Designing a nanobody against a Prevotella koreensis four-helix bundle protein

A helical surface that mixes exposed hydrocarbon with charged and polar side chains poses an awkward problem: a binder has to cover the greasy parts without stranding the polar groups beside them. Here that surface belongs to a four-helix bundle protein from Prevotella koreensis, possibly just one domain of it, and the binder is a nanobody. All structures and binding outcomes below are computed predictions, not measurements.

Target: MDIFSYRNLRVYQGALLLVTSIYNVVKCFPIEERYALSDQLRRAIVSVPSNLAEGLSRYSRKEQLHFMELSYGSLMEVMCQIEISKSLGYINEELFYSIESDIIVIAKQLSGLRKSLQASLNKKE

Starting nanobody: EVQLVESGGGLVQAGGSLRLSCVASGITISGRIMAWYRQPPGNERDWVATIKDKHTLYADSVKGRFTVSRDNAKNTLYLQMNSLEPEDTATYYCWDLRSEIWGQGTLVTVSS

Here is the predicted structure of the unmutated complex.
């Protein structure tokens, strides 16, 4: 039995590497953001894979779906905060597009996982 | 148009080494999350390794034996496979997260 089965998911692998991207980005933010936007971004992005791992460890499909919803919400929070970062001039358009493109694909993967879990519930009768 | 073309597969004896290449066109691989997967005969596609810049992740079954890397100047992703075992026999695919494109695959056969 593989108690860390979430490690094999594309969405989890992508989320982990997106964490590293966000951490590198916030290193360049002004020091006054250390306990503000930088801190919020780090917390939100870490929550994406964290909620995936927690949800996939749950026995109940209802709980699994709940944590997928939380993971998705954290990803949307990251997208908002990246938009704020661009508006404040902390990241340029090229970096913004790169992060946005990765977020879009991971969001699609989360939605697909949710759809798969929901279909499993419906087939169970 | 995005294309990924794998090469470097072949027949190798157990304990041997191979280096796979994945040449990308239509994208610049720098800064992208990219991965290697493999499909053993008659089985599902399994994750092998993922890379973004200098950061790498490996499946437990290949950790310490395989190394994923890239050459941005050649727009090429590599998988160095050492200490090969018969269980590594599979078609190996490269994959790009952003485009969601797979390559056509390259067959690796490890004989005992």
């Amino acid at each position: 039995m593989d108690i860390f089965s979430y490690r094999n998911l594309r969405v989890y692998q992508g989320a982990l590497l997106l964490v590293t991207s966000i951490y590198n980005v916030v290193k360049c933010f002004p020091i006054e953001e250390r306990y503000a936007l930088s801190d919020q971004l780090r917390r939100a992005i870490v929550s994406v894979p964290s909620n995936l791992a927690e949800g996939l460890s749950r026995y109940s499909r209802k709980e699994q779906l709940h944590f997928m919803e939380l993971s998705y919400g954290s990803l949307m929070e990251v997208m908002c905060q990246i938009e704020i970062s661009k508006s404040l001039g902390y990241i340029n358009e090229e970096l913004f597009y790169s992060i946005e493109s990765d977020i879009i694909v991971i969001a699609k993967q989360l939605s697909g996982l949710r759809k798969s879990l929901q279909a499993s519930l419906n087939k169970k009768e | 148009e995005v294309q990924l073309v794998e090469s470097g597969g072949g027949l190798v004896q157990a304990g041997g080494s191979l280096r796979l290449s994945c040449v990308a066109s239509g994208i610049t691989i720098s800064g992208r999350i990219m991965a290697w997967y493999r499909q053993p005969p008659g089985n599902e596609r399994d994750w092998v390794a993922t890379i973004k810049d200098k950061h790498t992740l490996y499946a437990d079954s290949v950790k310490g034996r395989f190394t994923v890397s890239r050459d941005n100047a050649k727009n090429t992703l590599y998988l160095q496979m050492n200490s090969l075992e018969p269980e590594d026999t599979a078609t190996y695919y490269c994959w790009d997260l952003r485009s969601e494109i797979w390559g056509q695959g390259t067959l690796v056969t490890v004989s005992s």

Numbering runs sequentially along each chain, not by an antibody scheme. Every replacement is in the nanobody, and each variant is built on and compared with the running best, initially the starting design.

The first variant, p.Trp95Asp, changes a CDR3 tryptophan that lies against the target's Arg10. It is expected to be a much weaker binder, and no reliable pose emerges. Aspartate could in principle pair with arginine, but probably cannot replace the broad face of a ring.

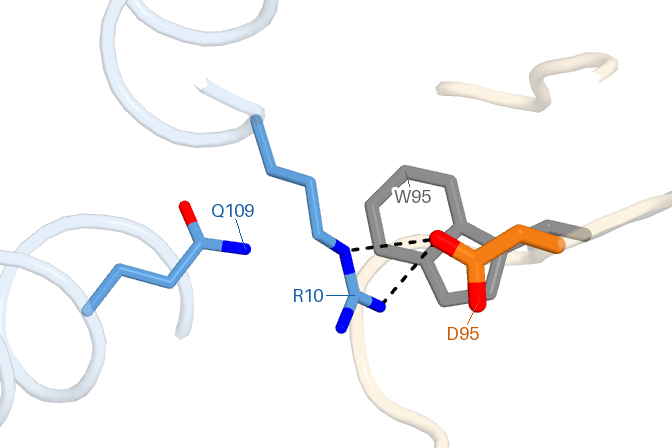
Close-up of p.Trp95Asp with target Arg10 and Gln109, with the old side chain gray, the new one orange and target residues blue. Throughout, dashed lines are the polar contacts of just the one model drawn; the text goes by what most predictions agree on, which may be fewer bonds.

With p.Trp95Lys, the same ring on target Arg10 gives way to a flexible cation. Again a far weaker binder is expected, with no dependable placement. Losing the ring is the likely common cause, perhaps compounded here by charge repulsion.

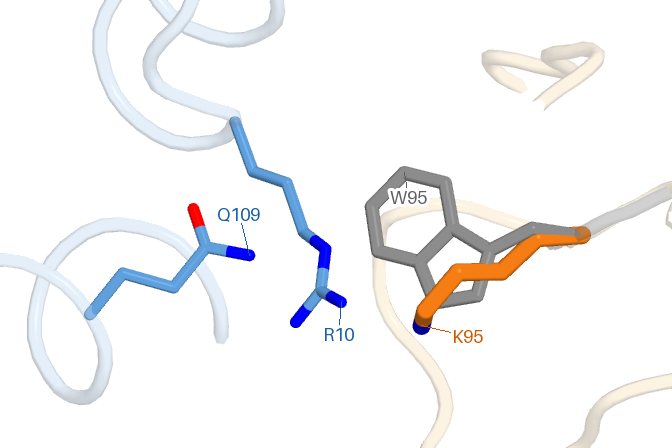
The p.Trp95Lys variant laid onto the earlier pose, with target Arg10 and Gln109.

In CDR1, p.Ile33Trp enlarges a side chain resting on the target's Leu17. This variant is expected to bind much more weakly. Its pose is uncertain, but an indole may simply be too bulky for the space.

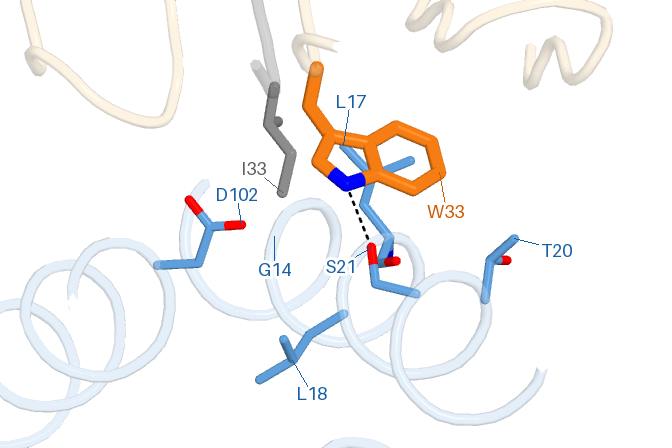
Close-up of p.Ile33Trp with target residues including Gly14, Leu17 and Leu18.

The replacement p.Leu97Gln makes polar a CDR3 residue that touches target Val105. It is expected to give a stronger binder and becomes the running best. Glutamine keeps that contact, and binder Tyr37 shifts its hydrogen bond from target Gln13 to Arg10, though binder Thr50 leaves Leu17. An amide may suit a spot bordered by polar target residues.

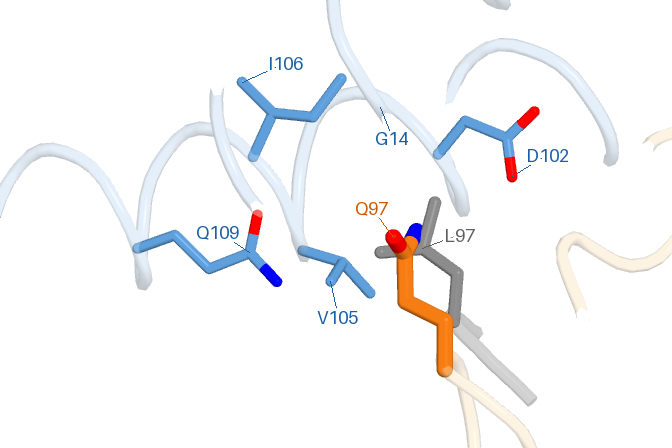
Close-up of p.Leu97Gln with target residues including Val105 and Gln109.

Next, p.Ile51Val trims a CDR2 residue that only grazes target Leu17. A stronger binder is expected, so valine is carried forward. It is just as peripheral as isoleucine, and the contacts do not explain the gain.

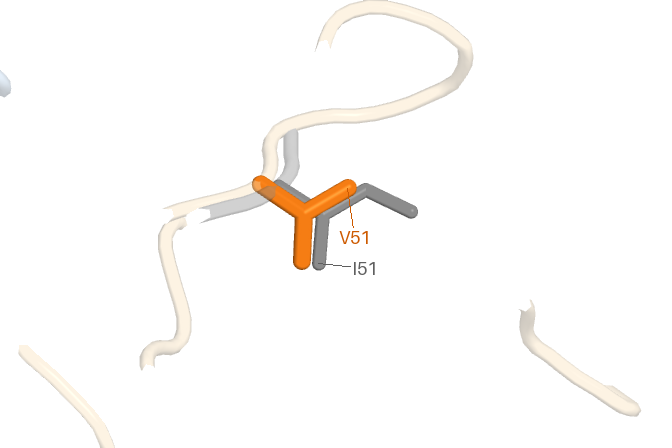
Close-up of p.Ile51Val, with no target residue near enough to draw.

Binder Lys52, in CDR2, now leans on target Leu17 and forms a salt bridge with Asp102. The p.Lys52Asn variant is expected to bind about equally well and is not adopted. Asparagine still touches Leu17 and hydrogen bonds to its backbone and to target Thr20, plausibly offsetting the lost ion pair.

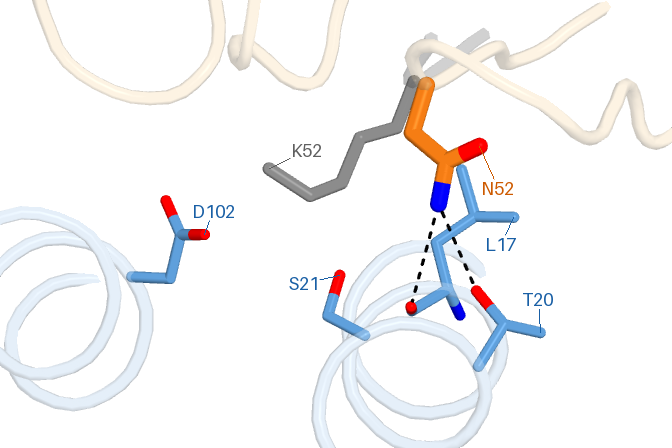
Close-up of p.Lys52Asn with target Leu17, Thr20, Ser21 and Asp102.

Shortening that same lysine with p.Lys52Ser also changes the partner of target Leu17 and Asp102. This one is expected to be a weaker binder. Serine touches Leu17 but apparently offers nothing in exchange for the salt bridge, and binder Trp102 loses contact with target Arg10.

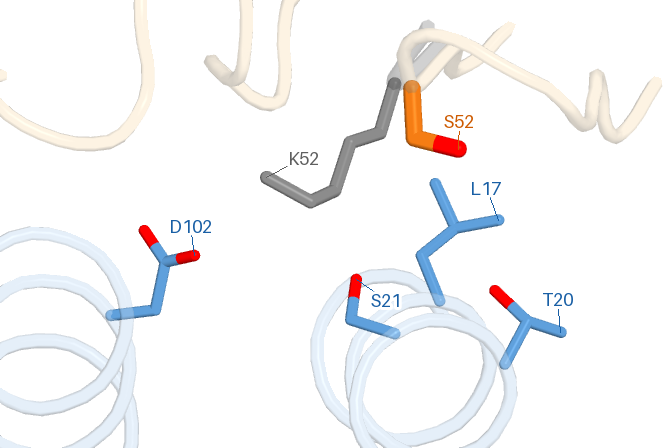
Close-up of p.Lys52Ser with target Leu17, Thr20, Ser21 and Asp102.

The combination p.Ile33Leu/p.Gln97Asp/p.Arg98Asn alters residues that meet target Leu17, Val105 and Ser101, respectively. It is expected to be a far weaker binder, with no trustworthy pose. Making CDR3 more negative near target Asp102 could be responsible, but no single replacement can be blamed.

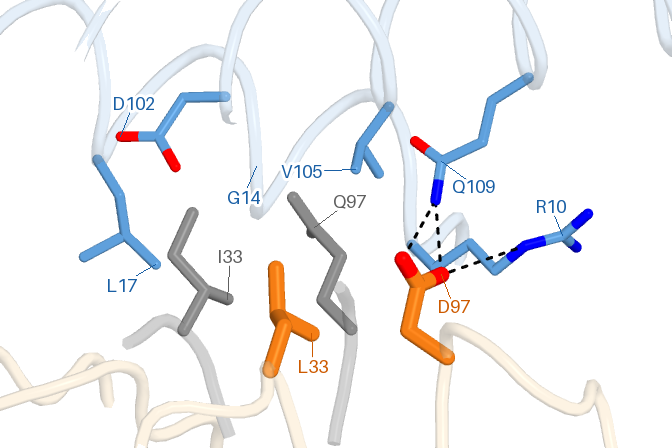
Close-up of p.Gln97Asp and p.Ile33Leu with target residues including Leu17, Asp102 and Val105.

With p.Trp95Phe, the ring against target Arg10 becomes smaller. The variant is expected to be a stronger binder and takes over as the running best. Phenylalanine holds the contact, while binder Arg98 gains one with target Val105. Taken with the aspartate and lysine results, this suggests that an aromatic face matters here and a compact one fits better.

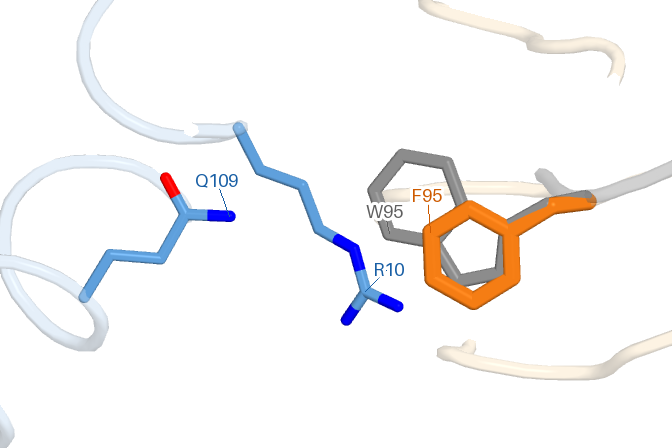
Close-up of p.Trp95Phe with target Arg10 and Gln109.

In CDR2, p.Val51Met/p.Lys54Leu/p.Leu57Arg changes a valine that brushes target Leu17, a lysine with no lasting contact, and a leucine covering target Gln13, Leu16 and Leu17. A weaker binder is expected. Met51 and Leu54 add no real contact. Arg57 keeps both leucines and hydrogen bonds to Gln13, but approaches the like-charged target Arg7. Binder Trp47 and His55 gain hydrogen bonds to target Asn8 and Asn24, yet those from binder Tyr37 to Arg10 and from Trp47 and Thr50 to Gln13 disappear, possibly a poor trade.

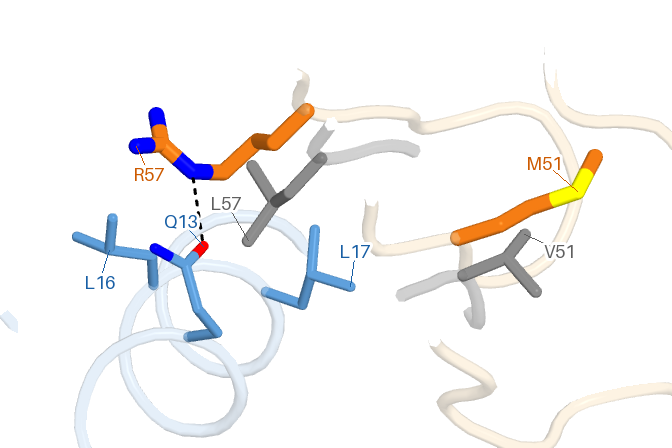
Close-up of p.Leu57Arg and p.Val51Met with target Gln13, Leu16 and Leu17.

On its own, p.Leu57Arg replaces just the leucine over target Gln13, Leu16 and Leu17. It too is expected to be a weaker binder. Arginine again bonds to Gln13 and the same framework hydrogen bonds vanish, despite a new salt bridge between binder Glu100 and target Arg10. In this setting it seems to displace more than it supplies.

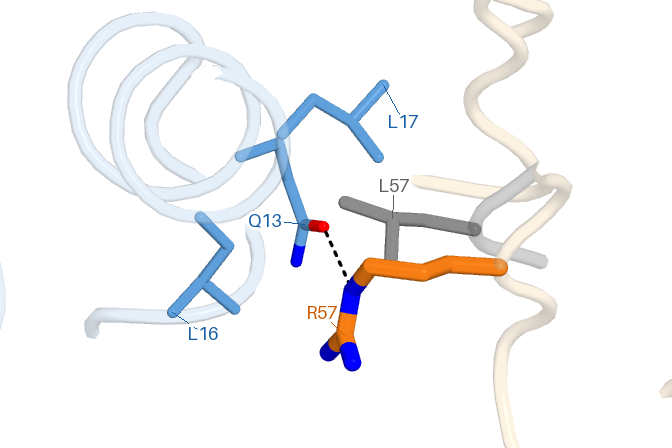
Close-up of p.Leu57Arg with target Gln13, Leu16 and Leu17.

The replacement p.Gly31Lys adds a side chain in CDR1, where glycine scarcely reaches target Ser98. The expectation is a weaker binder. Lysine pairs with target Glu94, but binder Thr50 and Trp102 lose their contacts with target Leu17 and Arg10. An outlying salt bridge may not repay looser central packing.

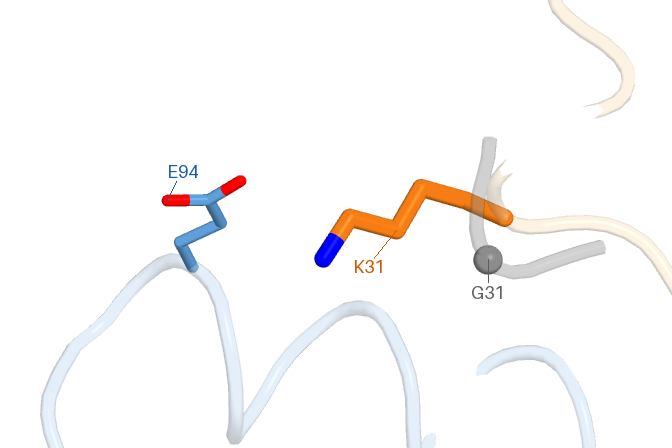
Close-up of p.Gly31Lys with target Glu94.

Taken alone, p.Val51Met lengthens the residue that skims target Leu17. This variant is expected to bind more weakly. Methionine makes no consistent contact, while binder Thr50 stops packing against target Gln13 and binder Arg98 leaves Val105. The preference for valine may be indirect, through the shape of CDR2.

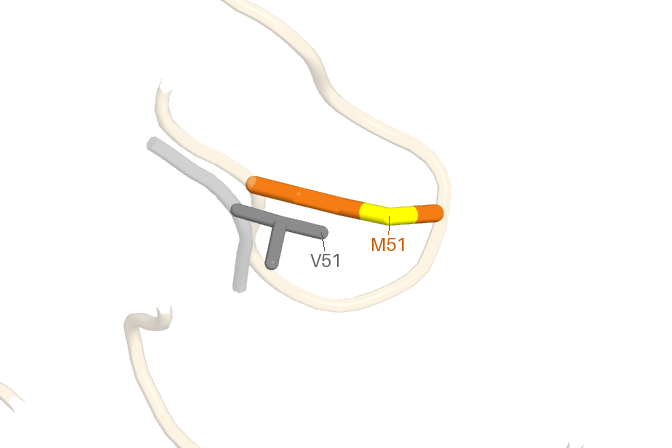
Close-up of p.Val51Met, with no target residue close enough to show.

In the running best, binder Gln97 both touches target Val105 and hydrogen bonds to Gln109. Changing it with p.Gln97Val is expected to make a weaker binder. Valine hardly reaches either, and binder Trp102 slips off target Arg10. Since leucine also trails glutamine, both reach and a polar tip probably count.

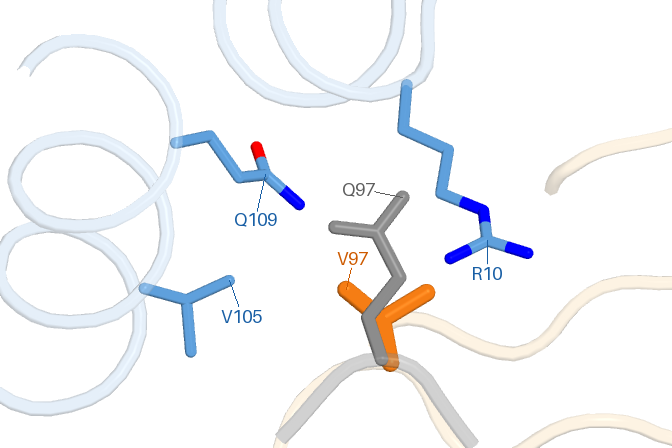
Close-up of p.Gln97Val with target Arg10, Val105 and Gln109.

The variant p.Lys52Asn/p.Lys54Leu/p.Leu57Arg replaces the lysine on target Leu17 and Asp102, the unengaged lysine, and the leucine over target Gln13, Leu16 and Leu17. It is expected to be a stronger binder and becomes the running best. Asn52 bonds to the Leu17 backbone and Thr20, and Leu54 now settles against target Thr20 and Asn24. Arg57 bonds to Gln13 and covers both leucines, although it sits near target Arg7. The same framework hydrogen bonds are lost as before, but binder Tyr37 and Trp47 both bond to target Asn8. Asn52 alone was neutral on an earlier background and Arg57 alone was unfavorable, so the replacements may cooperate, though Leu54 is never tested alone.

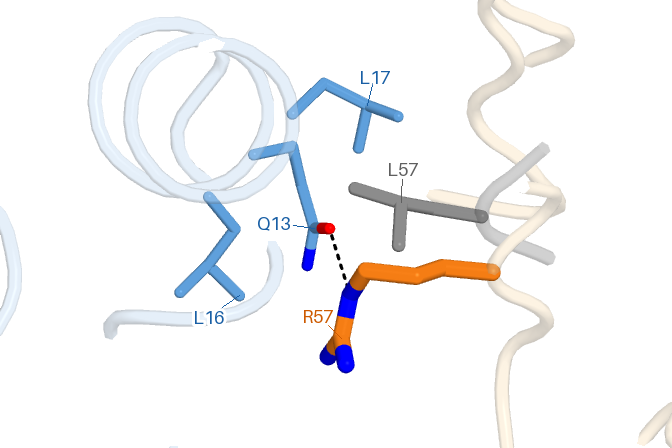
Close-up of p.Leu57Arg with target Gln13, Leu16 and Leu17.

With p.His55Thr, a CDR2 histidine resting on target Thr20 becomes smaller. No real change in binding is expected, and histidine stays. Threonine makes the same contact, suggesting that the ring is dispensable.

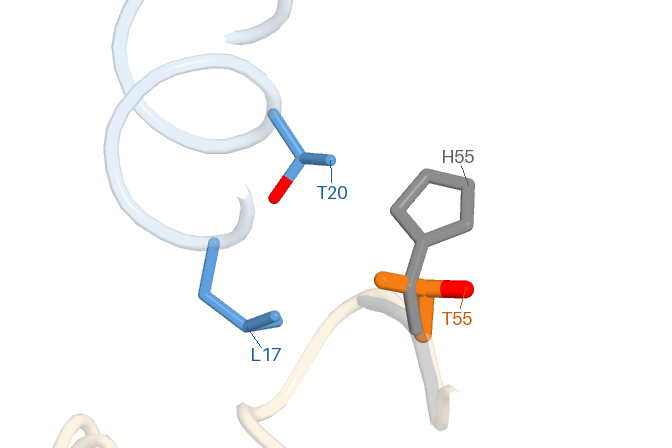
Close-up of p.His55Thr with target Leu17 and Thr20.

The best design overall carries p.Ile51Val/p.Lys52Asn/p.Lys54Leu/p.Leu57Arg/p.Trp95Phe/p.Leu97Gln. It is expected to be a much stronger binder than the starting nanobody, and its interface is predicted with confidence.

Final nanobody: EVQLVESGGGLVQAGGSLRLSCVASGITISGRIMAWYRQPPGNERDWVATVNDLHTRYADSVKGRFTVSRDNAKNTLYLQMNSLEPEDTATYYCFDQRSEIWGQGTLVTVSS

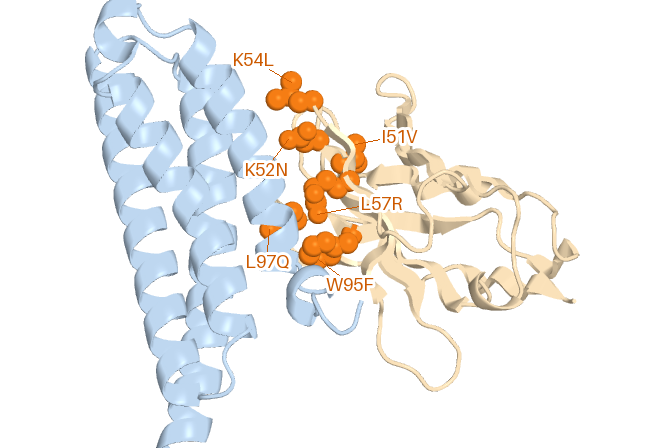
The whole final complex, with the target pale blue, the binder pale orange and side chains that differ from the start as orange spheres.

For this target, the predictions favor aromatic cover for Arg10, supplied by binder Phe95, Tyr37 and Trp102, with Glu100 as a counter-charge. Target Leu17 suits moderately sized neighbors such as binder Ile33 and Thr50. Along the target's Val105 and Gln109, binder Gln97 offers both packing and hydrogen bonding, while binder Arg98 and Asp60 pair with target Asp102 and Arg7. In CDR2, the predictions favor valine at 51, and Asn52, Leu54 and Arg57 as a set spanning target Gln13 to Asn24. They disfavor a charge at binder position 95, tryptophan at 33, methionine at 51, serine at 52, leucine or valine at 97, lysine at 31, and arginine at 57 on its own.